# Side-chain replacements in a minibinder against a Halocynthiibacter Hpt domain

The target was an Hpt domain-containing protein from Halocynthiibacter. Its binding site was a helical surface combining hydrophobic side chains, a patch of small residues and several charged groups.

Target sequence: MDPKHQAAHATLEAAIAKATHLPVLDALVVAQFVELLGEKRAVFLVSEFTSEIEALSTRLESVLHLNELTPMRGDLHQASGAAATFGLRRLRAIVLALEQDYHSQGTVCFVELAALLRGLMQISSLEFRAAASNSEN

Starting 91-residue minibinder: MKKKKKYKLIVIVNGEEIEFDSKKKSLKEIDPSKLKNVIIKFYSPDKDLVEQFKSGLNLFSKMLERFDAEEYLEYLNAFIELFERRSLLKQ

Co-folded model of the target and the binder:
Amino acid sequence: MDPKHQAAHATLEAAIAKATHLPVLDALVVAQFVELLGEKRAVFLVSEFTSEIEALSTRLESVLHLNELTPMRGDLHQASGAAATFGLRRLRAIVLALEQDYHSQGTVCFVELAALLRGLMQISSLEFRAAASNSEN
Amino acid sequence: MKKKKKYKLIVIVNGEEIEFDSKKKSLKEIDPSKLKNVIIKFYSPDKDLVEQFKSGLNLFSKMLERFDAEEYLEYLNAFIELFERRSLLKQ
């Protein structure tokens, strides 16, 4: 995400709202990933990624102030890259929003955001498995 | 176009550098019983793709620490081929 473009939009709340309108999966990216690794390996790697998202979500539950995201940026950056690799488009956009140096309009609840992230990971995994199964044909 | 590459992959196994080409070499040719470490460098004019490779490889390496060397090399070879294909599609 281009920092100059983000500065024009200025808030975490807006970035998250925008991200929730994206498709859950990037279908082309998922198809490539499954073709090269096979369904079993691809599903296994995505299921292991769930642990990383769970760890991030747990840390988010303890966040009281926006500046407490700063120590998490390395882990958020890594999660963003992995999500892109797997084709988890919506999840990547949410993680990228948390990585950026946005301001808050004061309506962000990090407990609710952690729940959103956990739920999105579950939906992403389910849709990924469905897509991987269909690619076998 | 098939012989024109816009990316470079360097694989360093046990400190010895190998320039990797998926058509000529694979990580499966490496003796798993002698494997101590692997370092992989991926160069591409697509900077977003380079960052995705670095982030994804780091995560995959953590996940695959629990596998034996043979299975680790299989997953790693598939991961490398994925990014080679993505590099070629960007051309």
């Amino acid at each position: 995400m281009d920092p100059k473009h983000q500065a024009a939009h200025a808030t975490l709340e807006a970035a998250i709202a925008k991200a929730t309108h994206l498709p859950v999966l990037d279908a082309l990216v998922v198809a490539q990933f499954v073709e090269l690794l096979g369904e079993k390996r691809a599903v296994f790697l995505v299921s292991e990624f769930t642990s990383e998202i769970e760890a991030l979500s747990t840390r988010l539950e303890s966040v009281l102030h926006l500046n407490e995201l700063t120590p998490m940026r390395g882990d958020l950056h890594q999660a963003s890259g992995a999500a892109a690799t797997f084709g988890l488009r919506r999840l990547r956009a949410i993680v990228l929003a948390l990585e950026q140096d946005y301001h808050s309009q004061g309506t962000v609840c990090f407990v609710e955001l952690a729940a959103l992230l956990r739920g999105l990971m579950q939906i992403s995994s389910l849709e990924f498995r469905a897509a991987a199964s269909n690619s076998e044909n | 176009m098939k012989k024109k590459k816009k990316y470079k992959l360097i694989v360093i196994v046990n400190g010895e550098e190998i320039e990797f080409d998926s058509k000529k070499k694979s990580l499966k040719e490496i003796d798993p019983s002698k494997l101590k470490n692997v370092i992989i460098k991926f160069y591409s004019p697509d900077k977003d793709l380079v960052e995705q490779f670095k982030s994804g490889l780091n995560l995959f390496s953590k996940m695959l620490e629990r596998f034996d060397a043979e299975e680790y090399l299989e997953y790693l070879n598939a991961f490398i081929e994925l990014f080679e294909r993505r590099s070629l599609l960007k051309q």

All structures and binding outcomes described here came from computation, not experiment.

The binder's first helix crossed target G81, A82 and A84 and continued toward L45 and E48, while its second helix covered target F33, L36 and L37. Each trial modified the parent sequence, meaning the best design up to that point.

## 1. Q52L/S55E/F67M/Y75T

Binder Q52 lay against target A84, S55 against target Q78 and G81, F67 against target F44, and Y75 against target R41 and L45. When these replacements were introduced, predicted binding was greatly weakened. No reliable complex emerged, possibly because glutamate crowded target G81 or threonine lacked the tyrosine's reach.

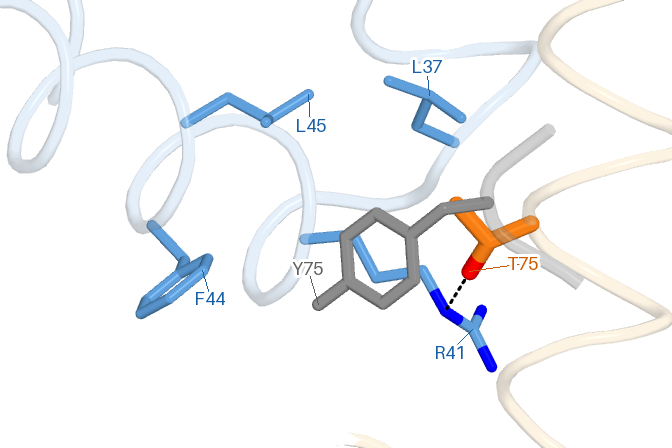
Binder Y75T near target L37, R41, F44 and L45, with the old side chain gray, the new one orange and target residues blue. Here and below, any dashes link polar atoms that lie close in one sampled model; some don't hold up in repeat predictions, and the text doesn't count them.

## 2. S55D/R85E/L89I

Binder S55 contacted target Q78 and G81, R85 met target L36 and paired with E35, and L89 grazed target Q32. Relative to the parent sequence, the replacements were predicted to strongly disfavor complex formation. The binder's placement was uncertain. Burying aspartate near target G81 and setting glutamate opposite target E35 were both plausible costs.

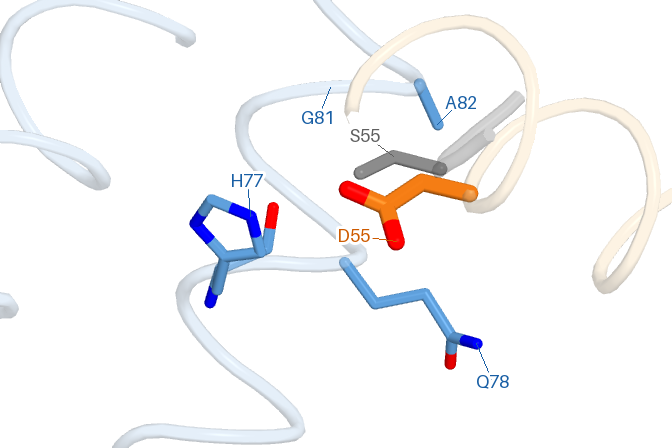
Binder S55D near target H77, Q78, G81 and A82.

## 3. N37S/E51D/S55G

Binder N37 sat in a loop without lasting target contact, E51 hydrogen-bonded to target H77, and S55 faced target Q78 and G81. With the replacements in place, the binder was predicted to outbind the parent sequence, and all three were carried forward.

Binder D51 kept the hydrogen bond and also rested against target H77, while S37 remained unengaged. Binder G55 only brushed target Q78, G81 and A82. Removing that side chain may have eased the fit between the helices, although its effect was not isolated.

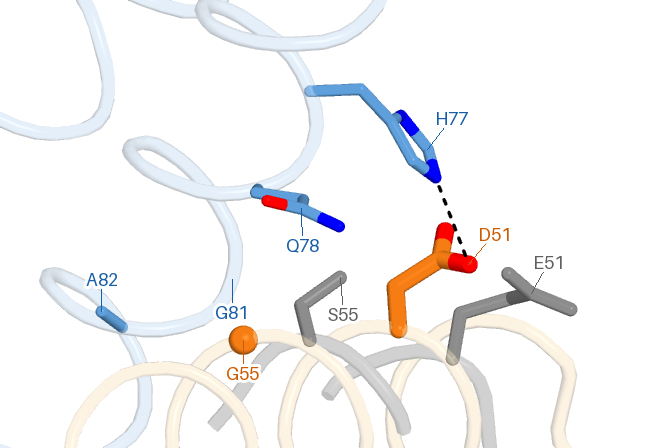
Binder S55G/E51D near target H77, Q78, G81 and A82.

## 4. G55E/L59H/R66K/L82Y

Binder G55 skimmed the patch around target G81, L59 contacted target E48, F49 and F86, R66 paired with target E48, and L82 covered target Q32, F33 and L36. Once the replacements were applied, computed binding went down sharply. No dependable arrangement was found, perhaps because glutamate placed bulk and charge where the helices met.

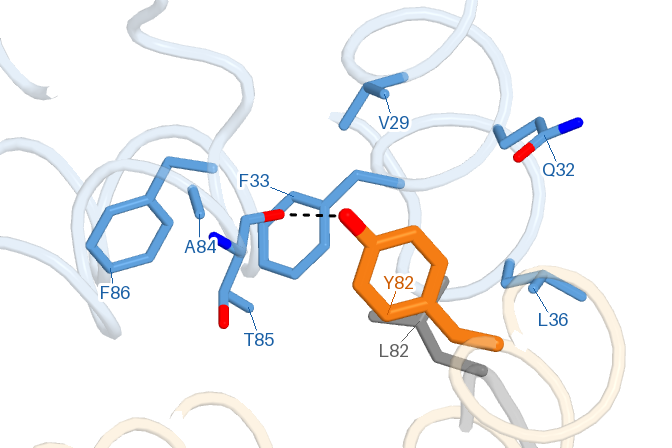
Binder L82Y near target Q32, F33, L36 and T85.

## 5. K54D/G56A/M63V/E74I

Binder K54 had no consistent partner, G56 grazed target A82 and T85, M63 contacted target F44 and L45, and E74 formed a salt bridge with target R41. Due to these replacements, the modelled interaction was reinforced, and the variant became the parent sequence.

Binder A56 now rested on target T85, V63 on target E48 and I74 on target R41, whose salt bridge passed to binder E71. Binder D54 found no steady partner. Alanine may have filled a small gap and stabilized the helix, but the gain belonged to the set.

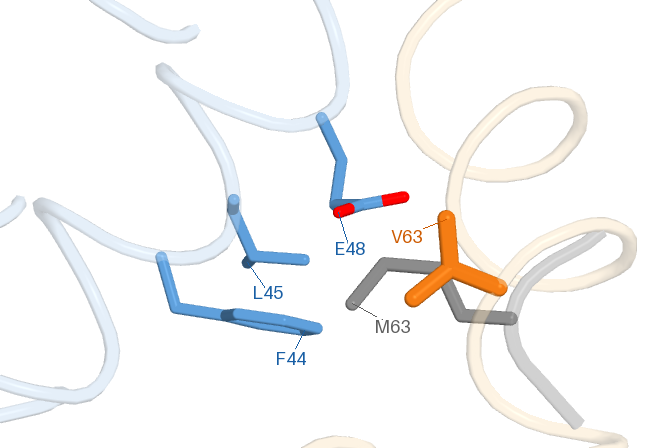
Binder M63V near target F44, L45 and E48.

## 6. Q52L/G55Y/F60W/V63L

Binder Q52 contacted target A84 and made a backbone hydrogen bond to T85. Binder G55, F60 and V63 faced target G81, L45 and E48, respectively. When the replacements were introduced, predicted binding was severely weakened.

Binder L52 met target T85, Y55 reached target F49, Q78 and A82, and L63 met target F44. However, binder W60 disengaged, and A56 and F83 lost target T85. The tyrosine may have wedged the helices apart.

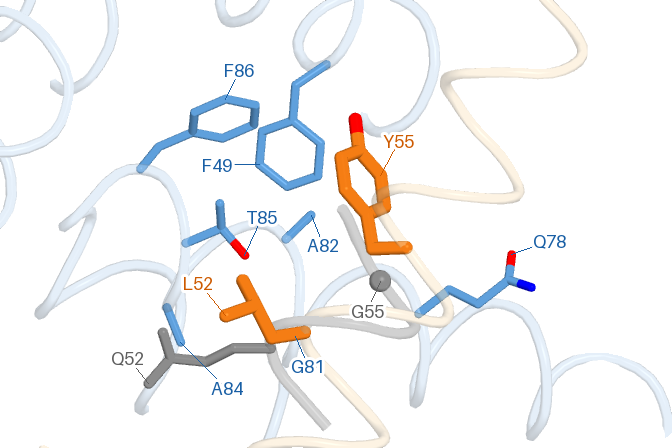
Binder G55Y/Q52L near target F49, Q78, A82 and T85.

## 7. D48N/Y75A/F83Y/R85K

Binder D48 and R85 formed salt bridges with target R92 and E35, respectively. Binder Y75 covered target L37, R41 and L45, and F83 met target T85. Relative to the parent sequence, this set was predicted to heavily disfavor complex formation.

Binder Y83 hydrogen-bonded to target T85, but both salt bridges disappeared and A75 scarcely reached target L37. The lost charge pairing and hydrophobic coverage probably outweighed the gains.

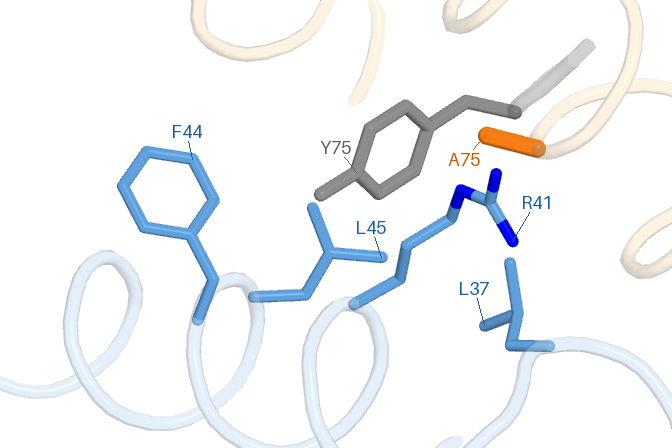
Binder Y75A near target L37, R41, F44 and L45.

## 8. Q52F/A56S/L59M/L82W

Binder Q52 and A56 engaged target T85, L59 lay against target E48, F49 and F86, and L82 against target Q32, F33 and L36. With the replacements in place, the binder was predicted to fall far short of the parent sequence. It could not be positioned reliably, and the new aromatic rings may have been too large for their sites.

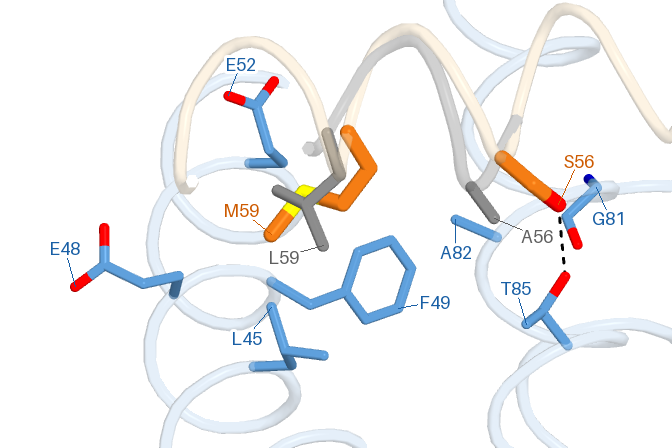
Binder L59M/A56S near target E48, F49, A82 and T85.

## 9. D48N/A78S/L82F/L89I

Binder D48 paired with target R92, A78 contacted target L37, L82 covered target Q32, F33 and L36, and L89 brushed target Q32. Once the replacements were applied, computed binding dropped steeply.

Binder S78 hydrogen-bonded to the backbone of target L36, and F82 extended to target T85. Binder N48 lost the salt bridge, however, and R86 lost its hydrogen bonds to target Q32 and T85. The missing charge or displacement by the ring could have been responsible.

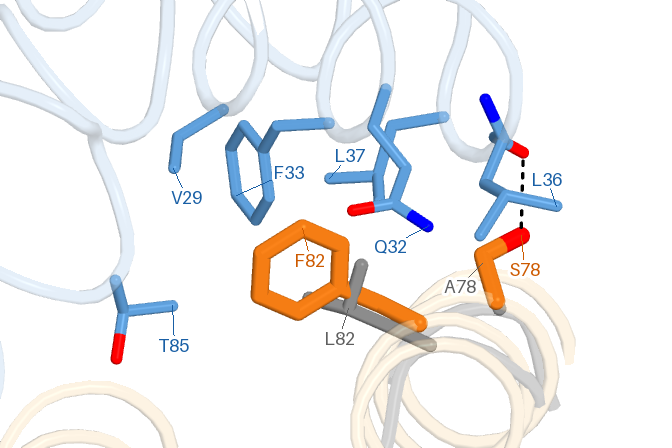
Binder L82F/A78S near target Q32, F33, L36, L37 and T85.

## 10. Q52L/A56V

Binder Q52 engaged target A84 and T85, and A56 also touched target T85. Due to this pair, the modelled interaction was greatly undermined.

Binder L52 made only glancing contacts, and although V56 retained target T85, binder F83 lost it. Leucine may have fitted less well than glutamine, or the β-branched valine may have disturbed local packing.

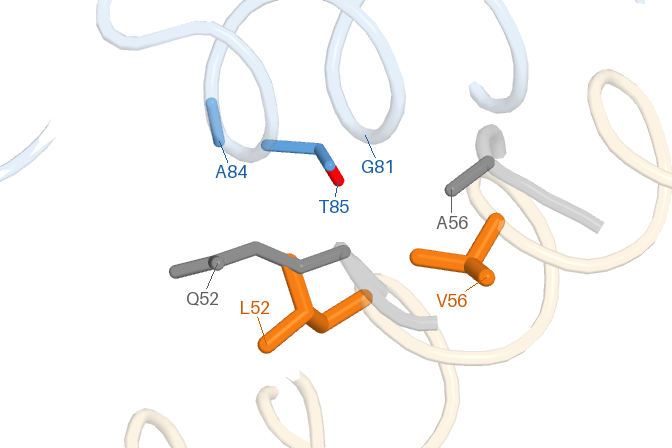
Binder Q52L/A56V near target G81, A84 and T85.

## 11. Q52T/E81I/R85K

Binder Q52 contacted target A84 and T85, while E81 and R85 flanked target L36, the arginine also pairing with target E35. When the replacements were introduced, predicted binding was weakened.

Binder T52 shifted to target G81, I81 kept target L36, and K85 merely grazed target Q32. Binder D51 also lost its hydrogen bond to target H77, so a loss of polar contacts was a likely cause.

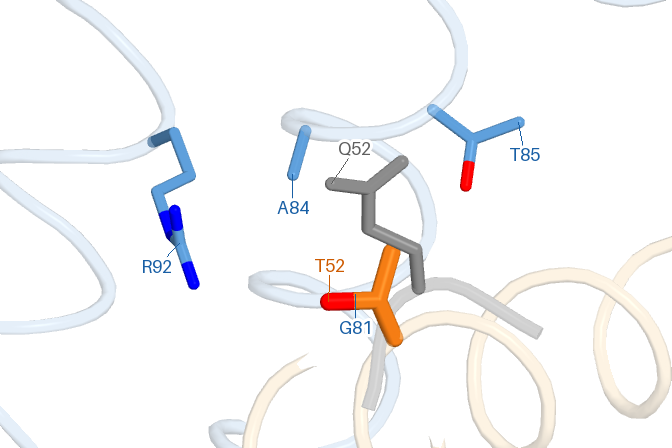
Binder Q52T near target G81, A84, T85 and R92.

## 12. A56S/F67M

Binder A56 rested on target T85, and loop residue F67 on target F44. Relative to the parent sequence, the pair was predicted to leave complex formation essentially unaffected, and it was not retained.

Binder S56 hydrogen-bonded to target T85 and M67 preserved contact with target F44, while binder N58 lost target Q78. Gains and losses apparently balanced.

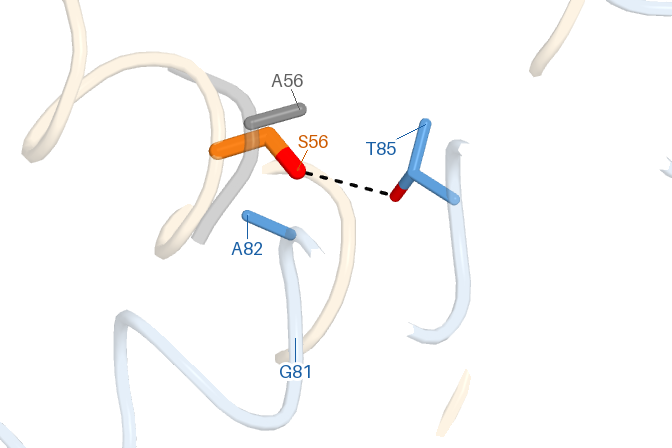
Binder A56S near target G81, A82 and T85.

## 13. Q52E/F53Y/E71S/L82E

Binder Q52 engaged target A84 and T85, F53 brushed target T85, E71 paired with target R41, and L82 covered target Q32, F33 and L36. With the replacements in place, the binder was expected to underperform the parent sequence by a wide margin. The bound geometry was unresolved. One likely liability was a carboxylate facing the hydrophobic target residues F33 and L36.

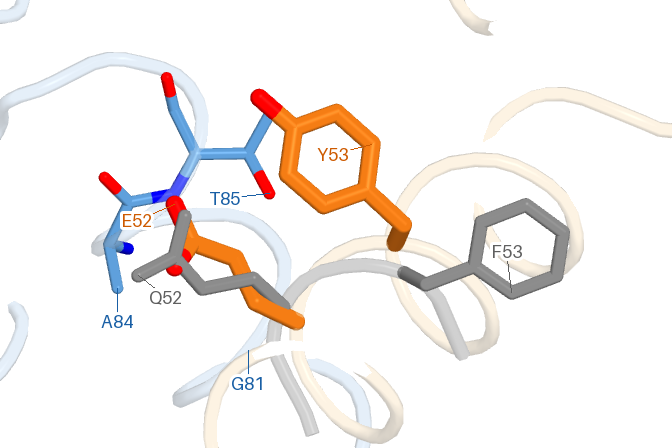
Binder Q52E/F53Y, overlaid on the parent's pose, near target G81, A84 and T85.

## 14. Q52V/A56N/R66Y

Binder Q52 and A56 adjoined target T85, and R66 formed a salt bridge with target E48. Once the replacements were applied, computed binding fell sharply. No trustworthy contacts could be assigned, but tyrosine cannot supply arginine's charge, and valine may have destabilized the helix.

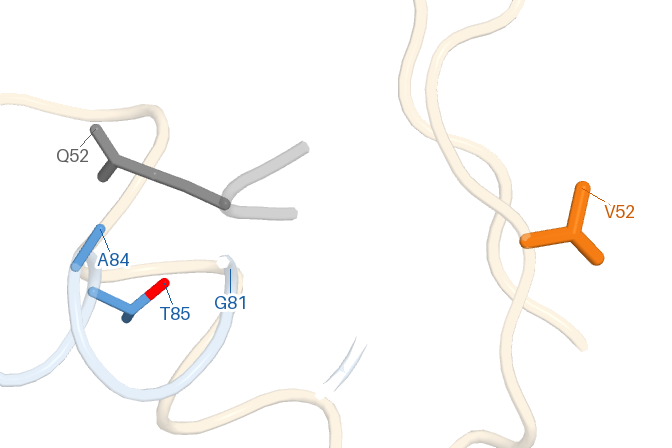
Binder Q52V, overlaid on the parent's pose, near target G81, A84 and T85.

## 15. A56F/L59Y

Binder A56 touched target T85, and L59 contacted target E48, F49 and F86. The modelled interaction was about as strong with this pair as without it, and the parent sequence was kept.

Binder F56 spread over target G81, A82, T85 and F86. Binder Y59 reached target E52, Q78 and A82 and hydrogen-bonded to the backbone of target F49, while binder D51 lost target H77. The interface seemed to accommodate both rings by exchanging contacts.

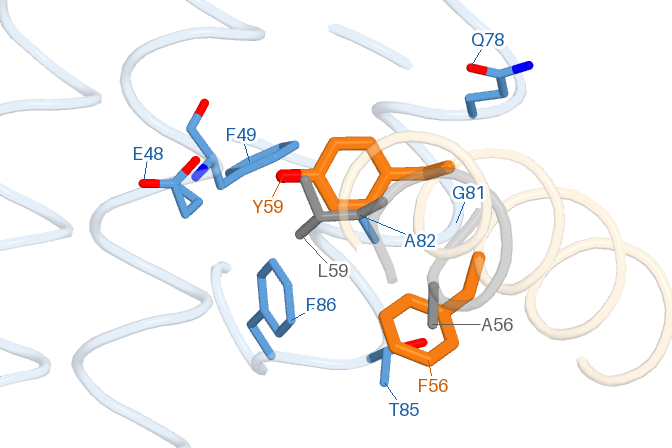
Binder L59Y/A56F near target F49, Q78, A82, T85 and F86.

## 16. D51S/V63L/R86A

Binder D51 hydrogen-bonded to target H77, V63 contacted target E48, and R86 hydrogen-bonded to target Q32 and the T85 backbone. When the replacements were introduced, predicted binding was essentially unchanged, and none was adopted.

Binder S51 and A86 gave up those bonds, while L63 added target E52. New hydrogen bonds from binder D54 to target H77 and from binder Q52 to target T85 may have compensated.

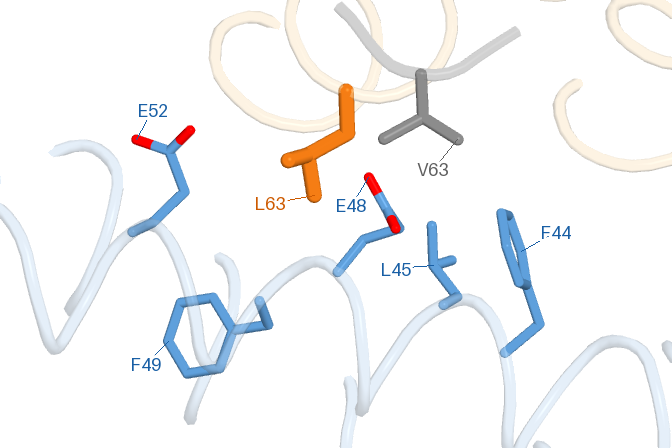
Binder V63L near target F44, E48 and E52.

## 17. G55D/A56R/N58S/F60I

Binder G55 and A56 faced target G81 and T85, N58 hydrogen-bonded to target Q78, and F60 touched target L45. Relative to the parent sequence, this set was predicted to strongly disfavor complex formation. No convincing binding mode appeared, possibly because the patch of small target residues could not accommodate buried charges.

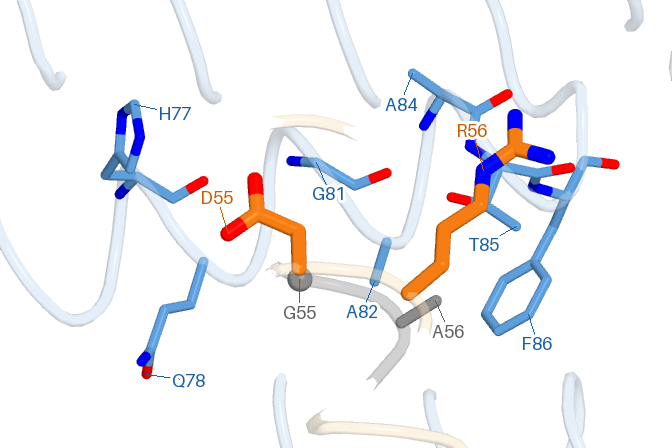
Binder G55D/A56R, overlaid on the parent's pose, near target Q78, G81, A82 and T85.

## 18. F60L/A78L

Binder F60 contacted target L45, and A78 contacted target L37. With this pair in place, the binder was predicted to outbind the parent sequence, and both replacements were kept.

Binder L78 lay against target L37, while L60 withdrew and binder F79 took over target L45. Better hydrophobic packing may have outweighed the losses, which included binder N58's hydrogen bond to target Q78 and binder R85's salt bridge with target E35.

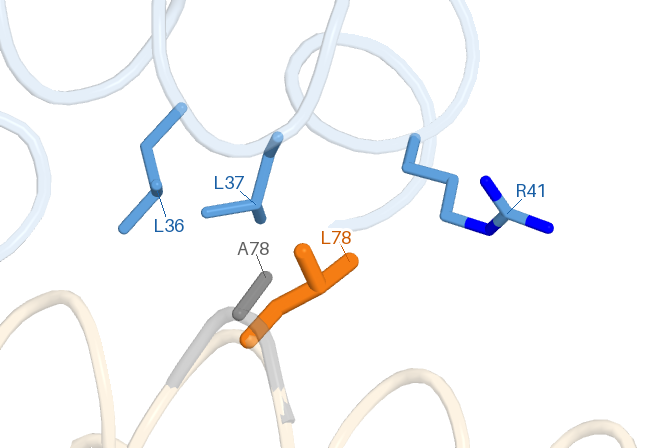
Binder A78L near target L36, L37 and R41.

## Final design and target preferences

The best design came from trial 18. It carried N37S/E51D/K54D/S55G/G56A/F60L/M63V/E74I/A78L and was predicted to bind far better than the start, with a confidently modelled interface.

Final sequence: MKKKKKYKLIVIVNGEEIEFDSKKKSLKEIDPSKLKSVIIKFYSPDKDLVDQFDGALNLLSKVLERFDAEEYLIYLNLFIELFERRSLLKQ

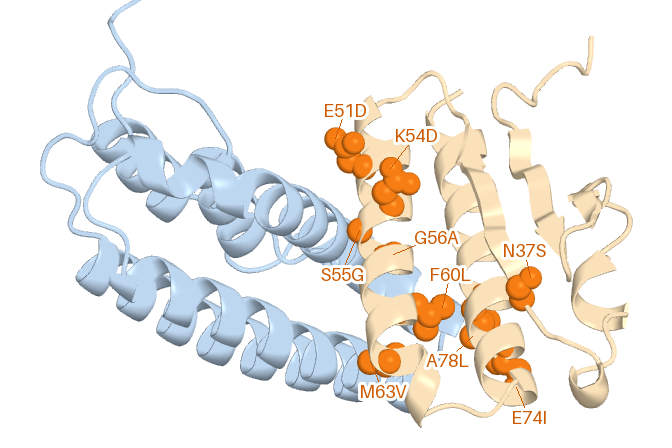
The final complex, with the target pale blue, the binder pale orange and side chains differing from the start as orange spheres.

The predictions favored a broad hydrophobic face: binder L59 against target F49 and F86, F67 against target F44, Y75 and F79 against target L45, L78 against target L37, L82 against target F33 and L36, and F83 against target T85. Near target G81 to T85, they favored binder Q52, glycine at 55 and alanine at 56, although serine or phenylalanine at 56 was tolerated in certain pairs. Complementary charges bordered this face, with binder D48 and E71 meeting target R92 and R41, and binder K62 and R66 meeting target E52 and E48.

The predictions disfavored every variant that replaced binder Q52, put an acidic or bulky residue at 55, shortened Y75, neutralized D48, or made position 82 aromatic or acidic. Because replacements always came in groups, these preferences were inferred from recurring patterns and were not established for any single position.